# A nanobody against a DUF2591 family protein

A methionine sits on a strand of our target, a DUF2591 family protein from Variovorax paradoxus, offering its flexible, oily side chain to two of a nanobody's loops.

The target sequence, possibly a single domain: MKLKVSELSAAELDRFVAILERRAPGADFSPSTIHAHGSPLLDREDVMLSPMPTHRRDWLAVATDREGSPRGANRGTYQQGPSQLIAGMRALLSKYVGPEFEAKDVDAAGARRRRPR

The starting nanobody: QVQLVESGGGLVQAGGSLRLSCAASGYLDNAIWVGWFRQAPGKEREGVAAMIIGNGEPLYADSVKGRFTISRDKGKNTVYLQMDSLKPEDTATYYCAANFRSRRSNAYTQWGQGTQVTVSS

Predicted complex (target, then binder):
């Protein structure tokens, strides 16, 4: 069954991002709601954020490298959300599993990705 | 720096149409979005339409959906706003804007000078 990154709740985002980051389920890790948890990931992944131009309280996010490299550009299609962290975590997740994915793909993507320190 | 120059504003009767143009002096491919904002006297500036550069997806404010169409001519480095079925409420100064890449929430917005659109009843 495929999931859409754009429709994930904050709790679902936290769960999948934890798997991607190789963290234990239920750890004190809420990157979609706590800036101290999420902002370091956004920095590491070079997630760009912008206020939504047509909806004042929403955010756009896209995960690309700092130089605009094609890594992630076409695969990190924009994501949006009601907060910087939600939009940002959606963009981060979609960079690694695409805008639609199966839950098993997140663990596989985490294994392929170097664990950040 | 990229400069944005609007044209195409004017006076039109309700129900009429106008097409706004925004010429960019440099590459928009570094932008997150390019789009149109408007500001009427006594009101806050509001976003009207935008195009996400990475995938070409258009975004519209609810008040203009179905009446306005944003498009881009990449070869001419120009963004258009086709405005149909205009209403007096659409009267405003229209600004072209683009939001350029920066780290995190440090992205910056470049603005055009604005063009006046006046819709008479």
């Amino acid at each position: 069954m495929k999931l859409k990154v754009s429709e994930l709740s904050a709790a679902e985002l936290d769960r999948f991002v934890a798997i991607l980051e190789r963290r234990a389920p239920g750890a004190d890790f809420s990157p979609s709601t706590i800036h101290a948890h999420g902002s370091p990931l956004l920095d590491r992944e070079d997630v760009m954020l912008s206020p939504m131009p047509t909806h004042r309280r929403d955010w756009l996010a896209v995960a690309t490298d700092r130089e605009g490299s094609p890594r992630g550009a076409n695969r990190g299609t924009y994501q949006q959300g009601p907060s910087q962290l939600i939009a940002g975590m959606r963009a981060l997740l979609s960079k690694y599993v695409g805008p639609e994915f199966e839950a098993k793909d997140v663990d596989a993507a985490g294994a392929r990705r170097r664990r950040p320190r | 720096q990229v400069q944005l120059v609007e044209s195409g504003g004017g006076l039109v009767q309700a129900g009429g149409s106008l097409r706004l143009s925004c010429a960019a002096s440099g590459y928009l491919d570094n932008a997150i979005w390019v789009g149109w904002f408007r500001q009427a006297p006594g009101k806050e500036r509001e976003g009207v339409a935008a195009m996400i550069i990475g995938n070409g997806e258009p975004l519209y404010a609810d008040s203009v959906k179905g009446r306005f169409t944003i498009s881009r001519d990449k070869g001419k480095n120009t963004v258009y706003l086709q405005m149909d079925s205009l209403k007096p409420e659409d009267t405003a100064t229209y600004y072209c804007a683009a939001n350029f890449r920066s780290r995190r929430s440090n992205a910056y917005t470049q603005w055009g000078q604005g063009t006046q659109v006046t819709v008479s009843s």

We number each chain sequentially, without an antibody scheme. Every structure here is computed, and every verdict on binding rests on a prediction of the interface, not a measurement.

That methionine is the target's M48, met by the binder's I32 in CDR1 and R101 in CDR3. Further along, target P53 rests against binder W33, F37 and A50. Each variant is compared with the incumbent, our best design so far. Swaps are always in the binder, and their contact partners are target residues.

## Around the target's S50

We begin with I to V at position 53, N to A at 99, S to G at 102 and A to G at 107. N99 hydrogen-bonds to S50, S102 grazes M48, A107 grazes L49, and I53 has no steady partner. The swaps make predicted binding no different, and the starting design stays. The bond from position 99 disappears, which suggests it is dispensable.

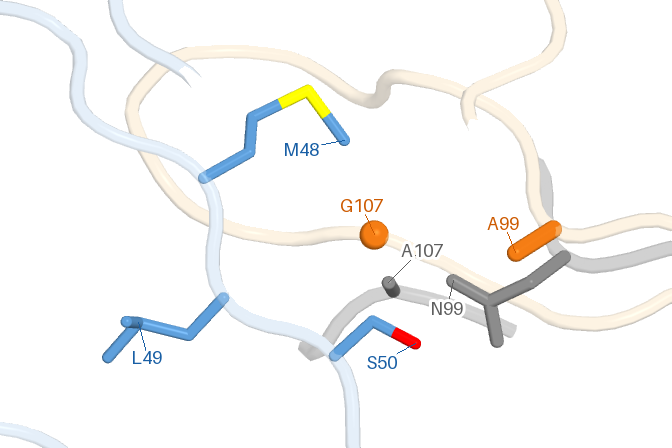
N to A at 99 and A to G at 107 beside M48, L49 and S50, with old side chains gray, new ones orange and target residues blue. In every panel, a dashed line is a polar contact in that particular model; a bond that most other predictions lack is treated as absent in the text.

Next come W to Y at 33 and S to K at 102. W33 hydrogen-bonds to S50 and lies against P53, while S102 brushes M48. We examine predicted binding, and the result is parity with the incumbent, which stays. Tyrosine loses the bond but keeps P53, a familiar pairing of aromatic ring and proline.

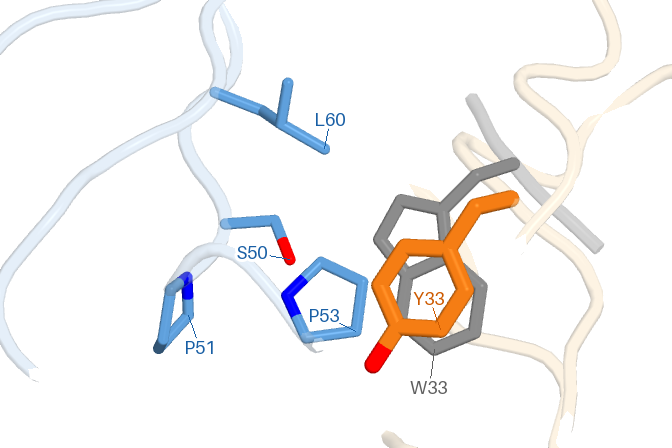
W to Y at 33, with target S50, P51, P53 and L60.

Now take W to F at 33, again beside S50 and P53, with N to D at 55, which skims Y78. Our model estimates that the pair diminishes binding. F33 keeps P53, D55 grazes R75, and the pose shifts. Tyrosine lost the same S50 bond without evident cost, so that loss alone is an unlikely explanation.

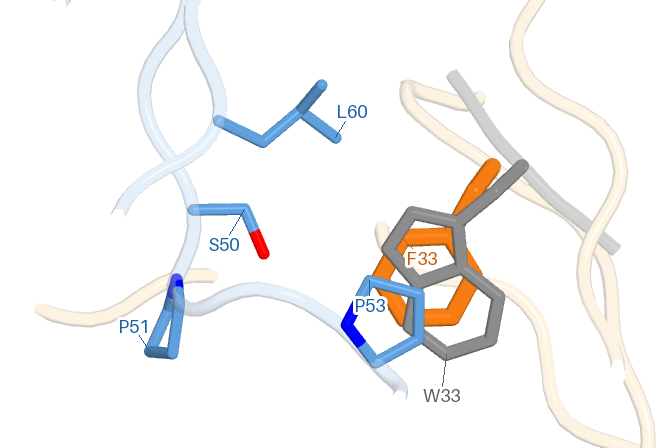
W to F at 33, with target S50, P51, P53 and L60.

## The strand edge and the hydrophobic face

We try S to R at 105 and N to V at 106. The serine hardly reaches L49, and the asparagine has no steady partner. These swaps make predicted binding stronger, giving a new incumbent. R105 lies against L42 and L49 and forms a salt bridge with D43, while V106 meets L49 and W59. The backbones of binder residues 105 and 107 both hydrogen-bond to L49's backbone. Plausibly, covering this oily patch helps CDR3 pair with the strand edge.

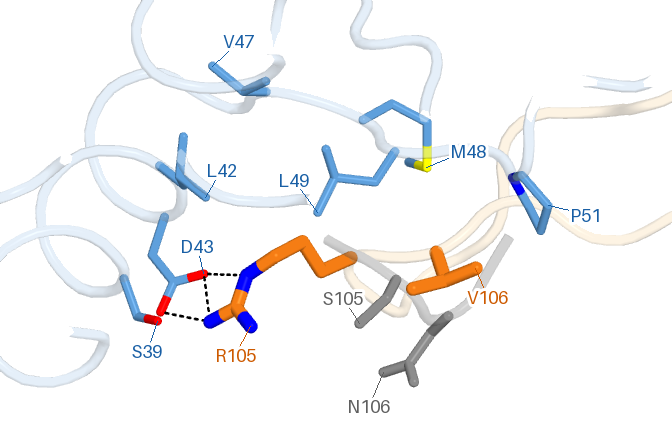
S to R at 105 and N to V at 106, with target L42, D43, M48 and L49.

The next variant has I to L at both 32 and 52, P to R at 58 and Y to E at 108. I32 touches M48 and V62, I52 touches L60 and Y78, and the others have no steady contact. The computed result is a gain in binding, and all four swaps carry forward. L32 keeps V62 and adds a backbone hydrogen bond to Y78, L52 keeps the same partners, and R58 and E108 remain unengaged. Leucine's shape may fit better, though no swap is isolated.

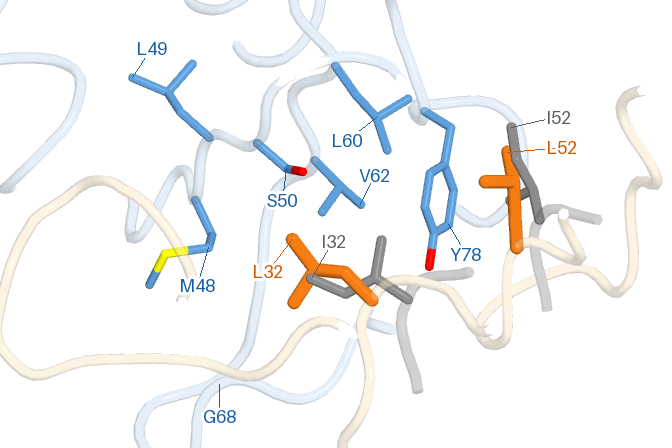
I to L at 32 and 52, with target M48, L60, V62 and Y78.

Consider L to V at 52, against L60 and Y78, with A to W at 107, whose backbone bonds to L49. Our model estimates a large drop in binding. V52 keeps its partners and W107 spreads across M48, L49 and S50, but the binder loses R105's backbone bond to L49, L32's bond to Y78 and E44's salt bridge to R56. The bulky ring may pry the strand pairing apart.

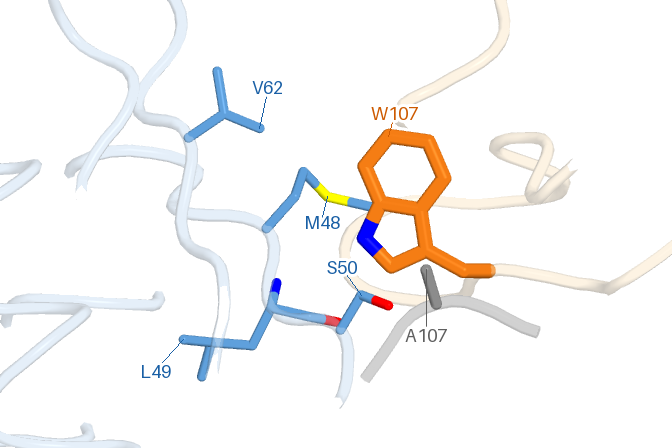
A to W at 107, with target M48, L49, S50 and V62.

Now we have A to M at 31, which grazes P70, and L to F at 59, which lightly touches M52, P53 and T54. They make predicted binding weaker. F59 settles against M52, T54 and Q80, and M31 just reaches Y78. These contacts do not explain the loss.

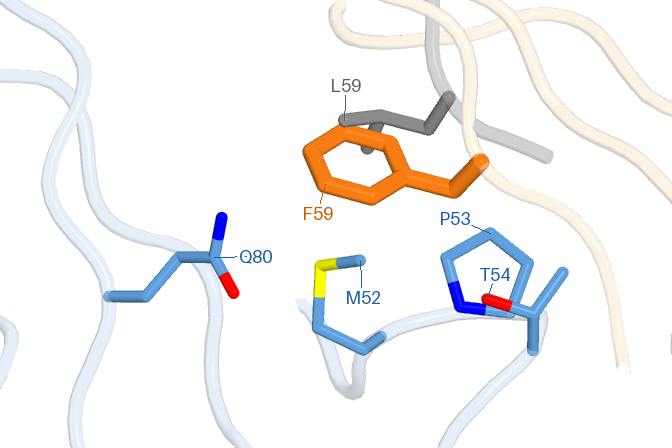
L to F at 59, with target M52, P53, T54 and Q80.

Then come N to F at 99, the partner of S50, and V to I at 106, which rests on L49 and W59. Predicted binding shows a loss relative to the incumbent. F99 only brushes S50, and I106 keeps W59 but leaves L49. Since alanine at 99 was tolerated, added bulk seems a likelier cause than the missing hydrogen bond.

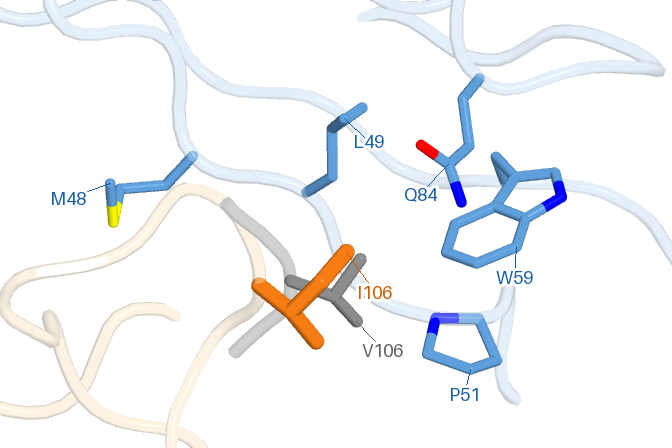
V to I at 106, with target M48, L49, P51 and W59.

## M48, Y78 and their neighbors

This variant combines W to Y at 33, L to A at 52, G to A at 54 and R to K at 101. W33 meets S50 and P53, L52 meets L60 and Y78, G54's backbone bonds to Y78, and R101 lies along M48 and G68. Our model estimates sharply diminished binding. K101 and A54 preserve the old contacts, but Y33 loses S50 and A52 loses L60. Shrinking residue 52 may leave a hydrophobic gap.

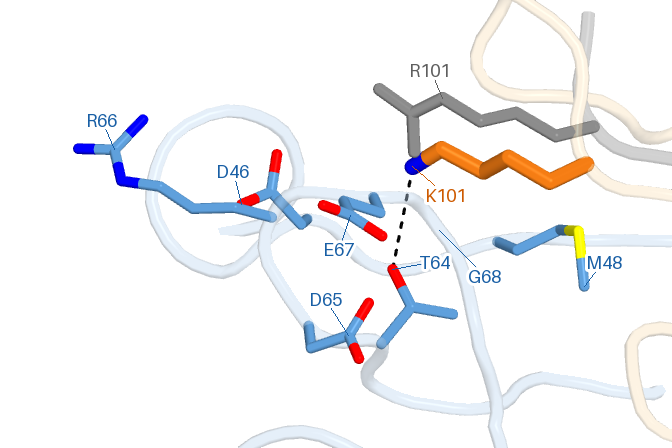
R to K at 101, with target D46, M48, T64 and G68.

We move to R to M at 101, on M48 and G68, and S to N at 102, at the fringe of M48. The pair makes predicted binding weaker. M101 turns to T64 and P70, while N102 remains peripheral. Position 102 has tolerated other residues, so suspicion falls on losing the arginine's cover of M48.

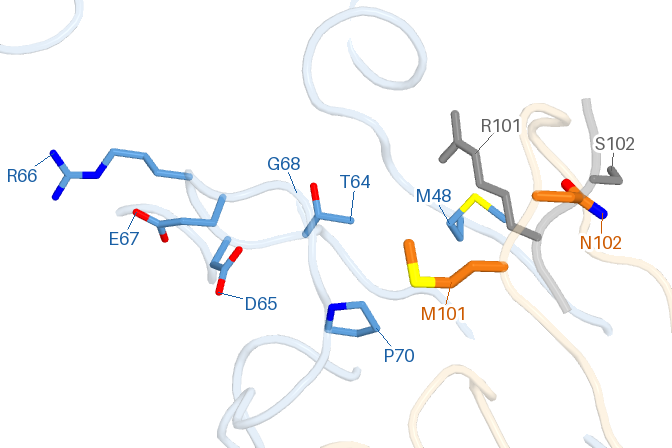
R to M at 101 and S to N at 102, with target M48, T64, G68 and P70.

Next are L to I at 52, against L60 and Y78, and R to N at 105, which covers S39, L42 and L49 and pairs with D43. The computed result is a loss in binding. I52 keeps its partners. N105 retains the backbone bond to L49 and bonds to V47's backbone, but gives up the packing and salt bridge. Asparagine is probably too short and polar to cover that patch.

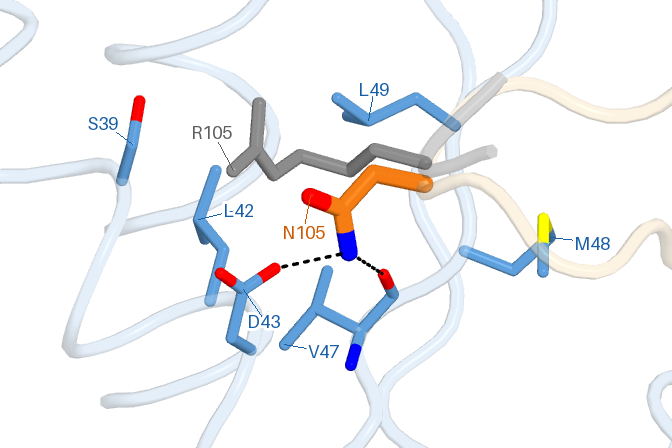
R to N at 105, with target S39, L42, D43, V47 and L49.

Now take L to D at 32, L to W at 52, I to S at 53 and V to M at 106. L32, L52 and I53 all meet Y78, the leucines also touch V62 and L60 respectively, and V106 sits on L49 and W59. Our model estimates far weaker binding. It cannot place this binder reliably, so we have no contacts to read, though a charge at 32 and bulk at 52 are plausible problems.

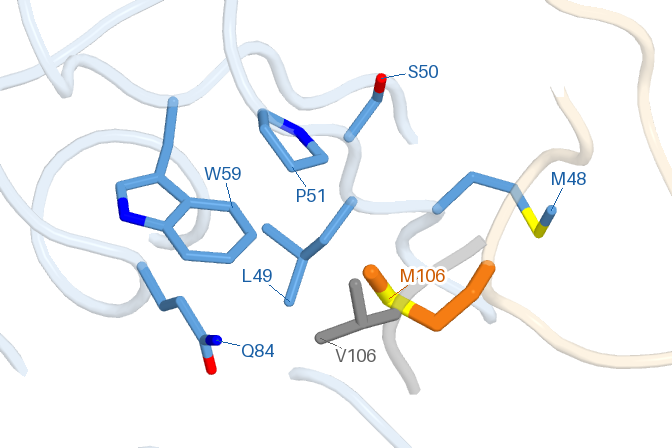
V to M at 106, with target L49, P51, W59 and Q84.

We try A to F at 50, against P53, and N to W at 55, against Y78. These make predicted binding much weaker. F50 adds T54, and W55 spreads over N74, G76, T77 and Y78, while binder V106 leaves L49. The large rings may gain local contact at the expense of the overall fit.

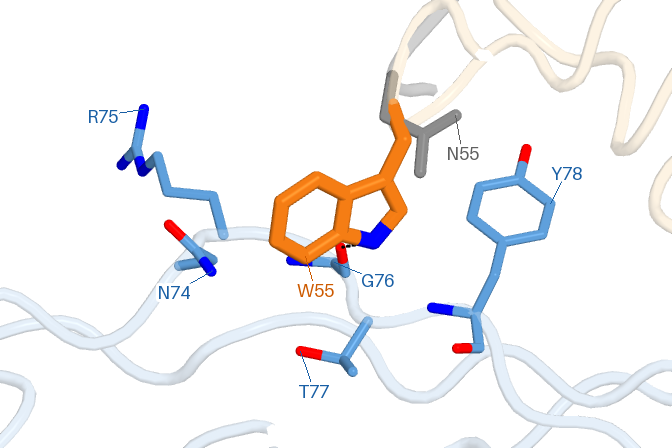
N to W at 55, with target N74, G76, T77 and Y78.

Another variant pairs L to I at 32, which touches V62 and bonds to Y78, with N to F at 55, also on Y78. Predicted binding falls below the incumbent's. I32 trades V62 for packing against M48 and Y78, F55 only skims T77 and Y78, and binder G54 loses its backbone bond to Y78. CDR2 may sit less snugly around that tyrosine.

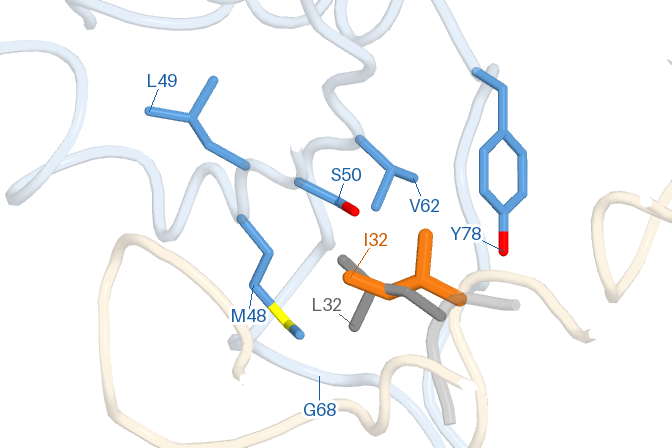
L to I at 32, with target M48, V62 and Y78.

## CDR3 and the surrounding surface

Here we have G to E at 54, L to I at 59, N to Y at 99 and R to N at 105. G54 bonds to Y78, L59 grazes M52 through T54, N99 bonds to S50, and R105 spans S39, L42, D43 and L49. Our model estimates a steep loss of binding. The pose shifts, with E54 pairing with R75, I59 pressing on M52 through T54, and Y99 reaching L49 through P51. But N105 has no steady partner, and binder residues 106 and 107 release L49. The new contacts apparently cannot replace the strand pairing.

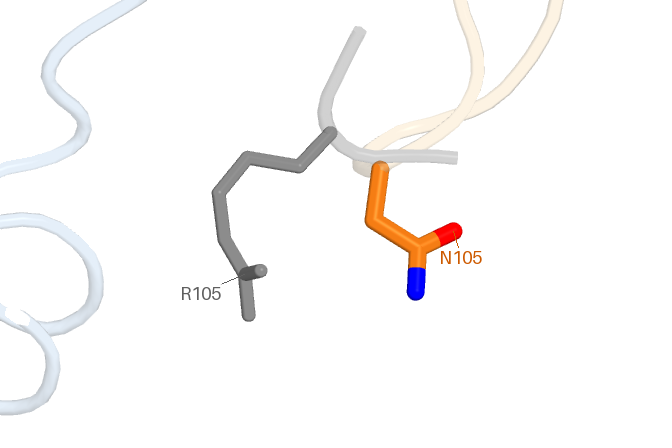
R to N at 105, with the old binder laid onto the new pose and no target residue close enough to draw.

Next come I to V at 53, which brushes Y78, and R to Y at 105, from that same spot by S39, L42, D43 and L49. They make predicted binding stronger, and this becomes the incumbent. V53's backbone bonds to Y78. Y105 keeps the packing and backbone bond and hydrogen-bonds to S39. The D43 salt bridge goes, as do the contacts of binder N99 with S50 and V106 with W59. Coverage probably matters more than charge at 105, though valine may share the credit.

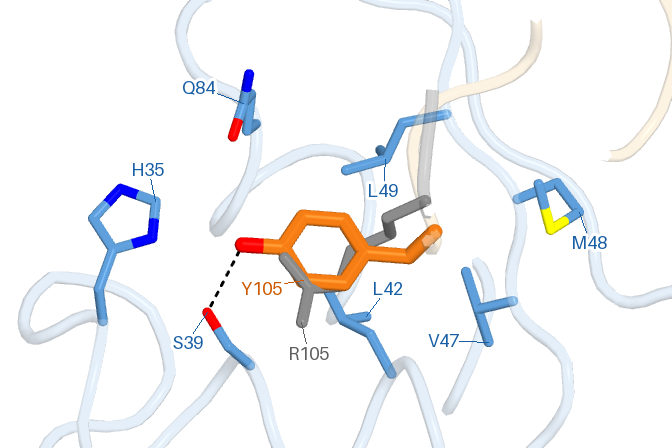
R to Y at 105, with target H35, S39, L42 and L49.

We now combine N to S at 30, L to A at 32, R to E at 101 and Y to K at 105. N30 touches S69, L32 covers M48 and V62, and Y105 meets S39, L42 and L49. In this incumbent, R101 covers M48 and G68, pairs with D46, and bonds to T64 and D65's backbone. The computed result is a large loss in binding. S30 just grazes P70, A32 and K105 keep only backbone bonds, and E101 keeps only M48. Lost packing and a negative charge near D46 are both likely costs.

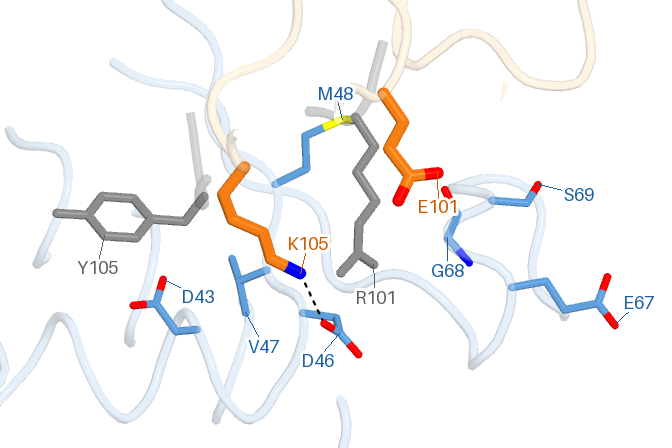
Y to K at 105 and R to E at 101, with target D43, D46, M48 and G68.

Take R to Y at 101, the partner of D46, T64 and D65, with V to I at 106, now only loosely touching L49 and its neighbors. Our model estimates greatly diminished binding. Y101 lies across M48, T64 and G68 through P70, and I106 meets L49, but arginine's polar bonds vanish, as does binder Y105's bond to S39. A neutral ring seems a poor substitute beside acidic D46.

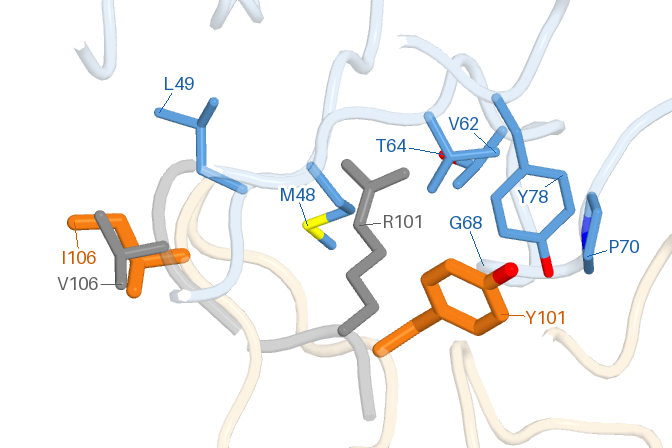
R to Y at 101 and V to I at 106, with target M48, L49, T64, G68 and P70.

Then we have D to N at 29, which forms a salt bridge with R71, and V to P at 106, lightly touching M48, L49, W59 and Q84. They make predicted binding far weaker. N29 has no steady partner, P106 only grazes L49, and binder Y105 loses both S39 and its backbone bond to L49. Proline may bend CDR3 away from the strand, compounding the lost charge pair.

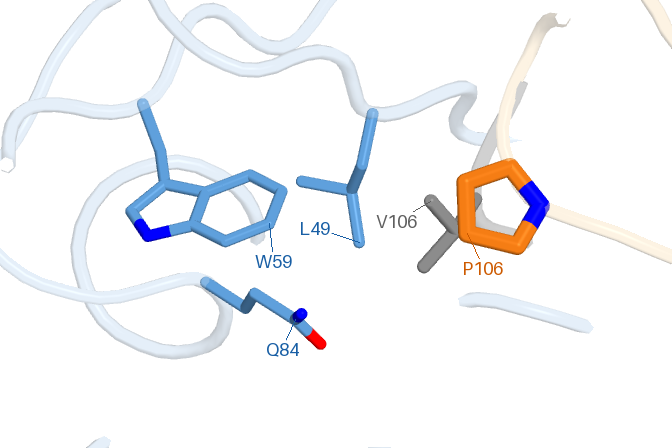
V to P at 106, with target L49, W59 and Q84.

## What this target wants

The best design carries L32, L52, V53, R58, Y105, V106 and E108. It is predicted to bind far better than the start, with a confidently modelled interface.

Its sequence: QVQLVESGGGLVQAGGSLRLSCAASGYLDNALWVGWFRQAPGKEREGVAAMLVGNGERLYADSVKGRFTISRDKGKNTVYLQMDSLKPEDTATYYCAANFRSRRYVAETQWGQGTQVTVSS

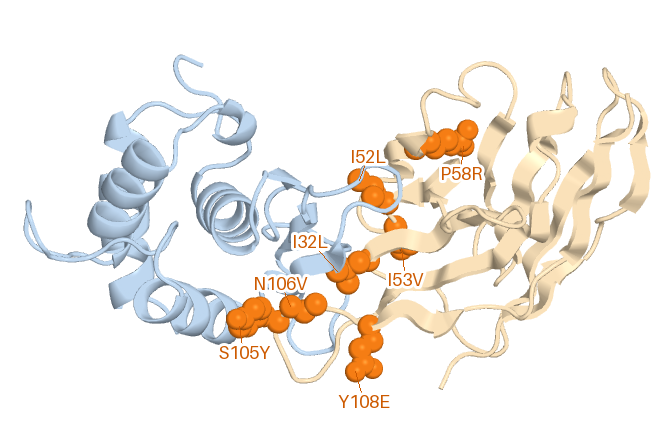
The whole final complex, target pale blue and binder pale orange, with side chains that differ from the start as orange spheres.

The predictions favor a CDR3 whose backbone pairs with the target's L49 at binder positions 105 and 107. That goes with tyrosine, or arginine, covering L42 and L49 from 105, valine at 106 and a small residue at 107. They favor arginine at 101, with its stem on M48 and its charge at D46.

Elsewhere they favor leucines at 32 and 52 over the target's M48, V62, L60 and Y78, with backbone bonds to Y78 from 32, 53 and 54. An aromatic at 33 meets P53, and binder D29 and E44 answer target R71 and R56.

They disfavor large rings at 50, 55, 99 and 107, proline at 106, and smaller side chains at 32, 52 and 105. Since swaps always came in groups, each preference is an inference. Across these models, extra contact seldom makes up for disturbing the backbone bonds to L49 and Y78.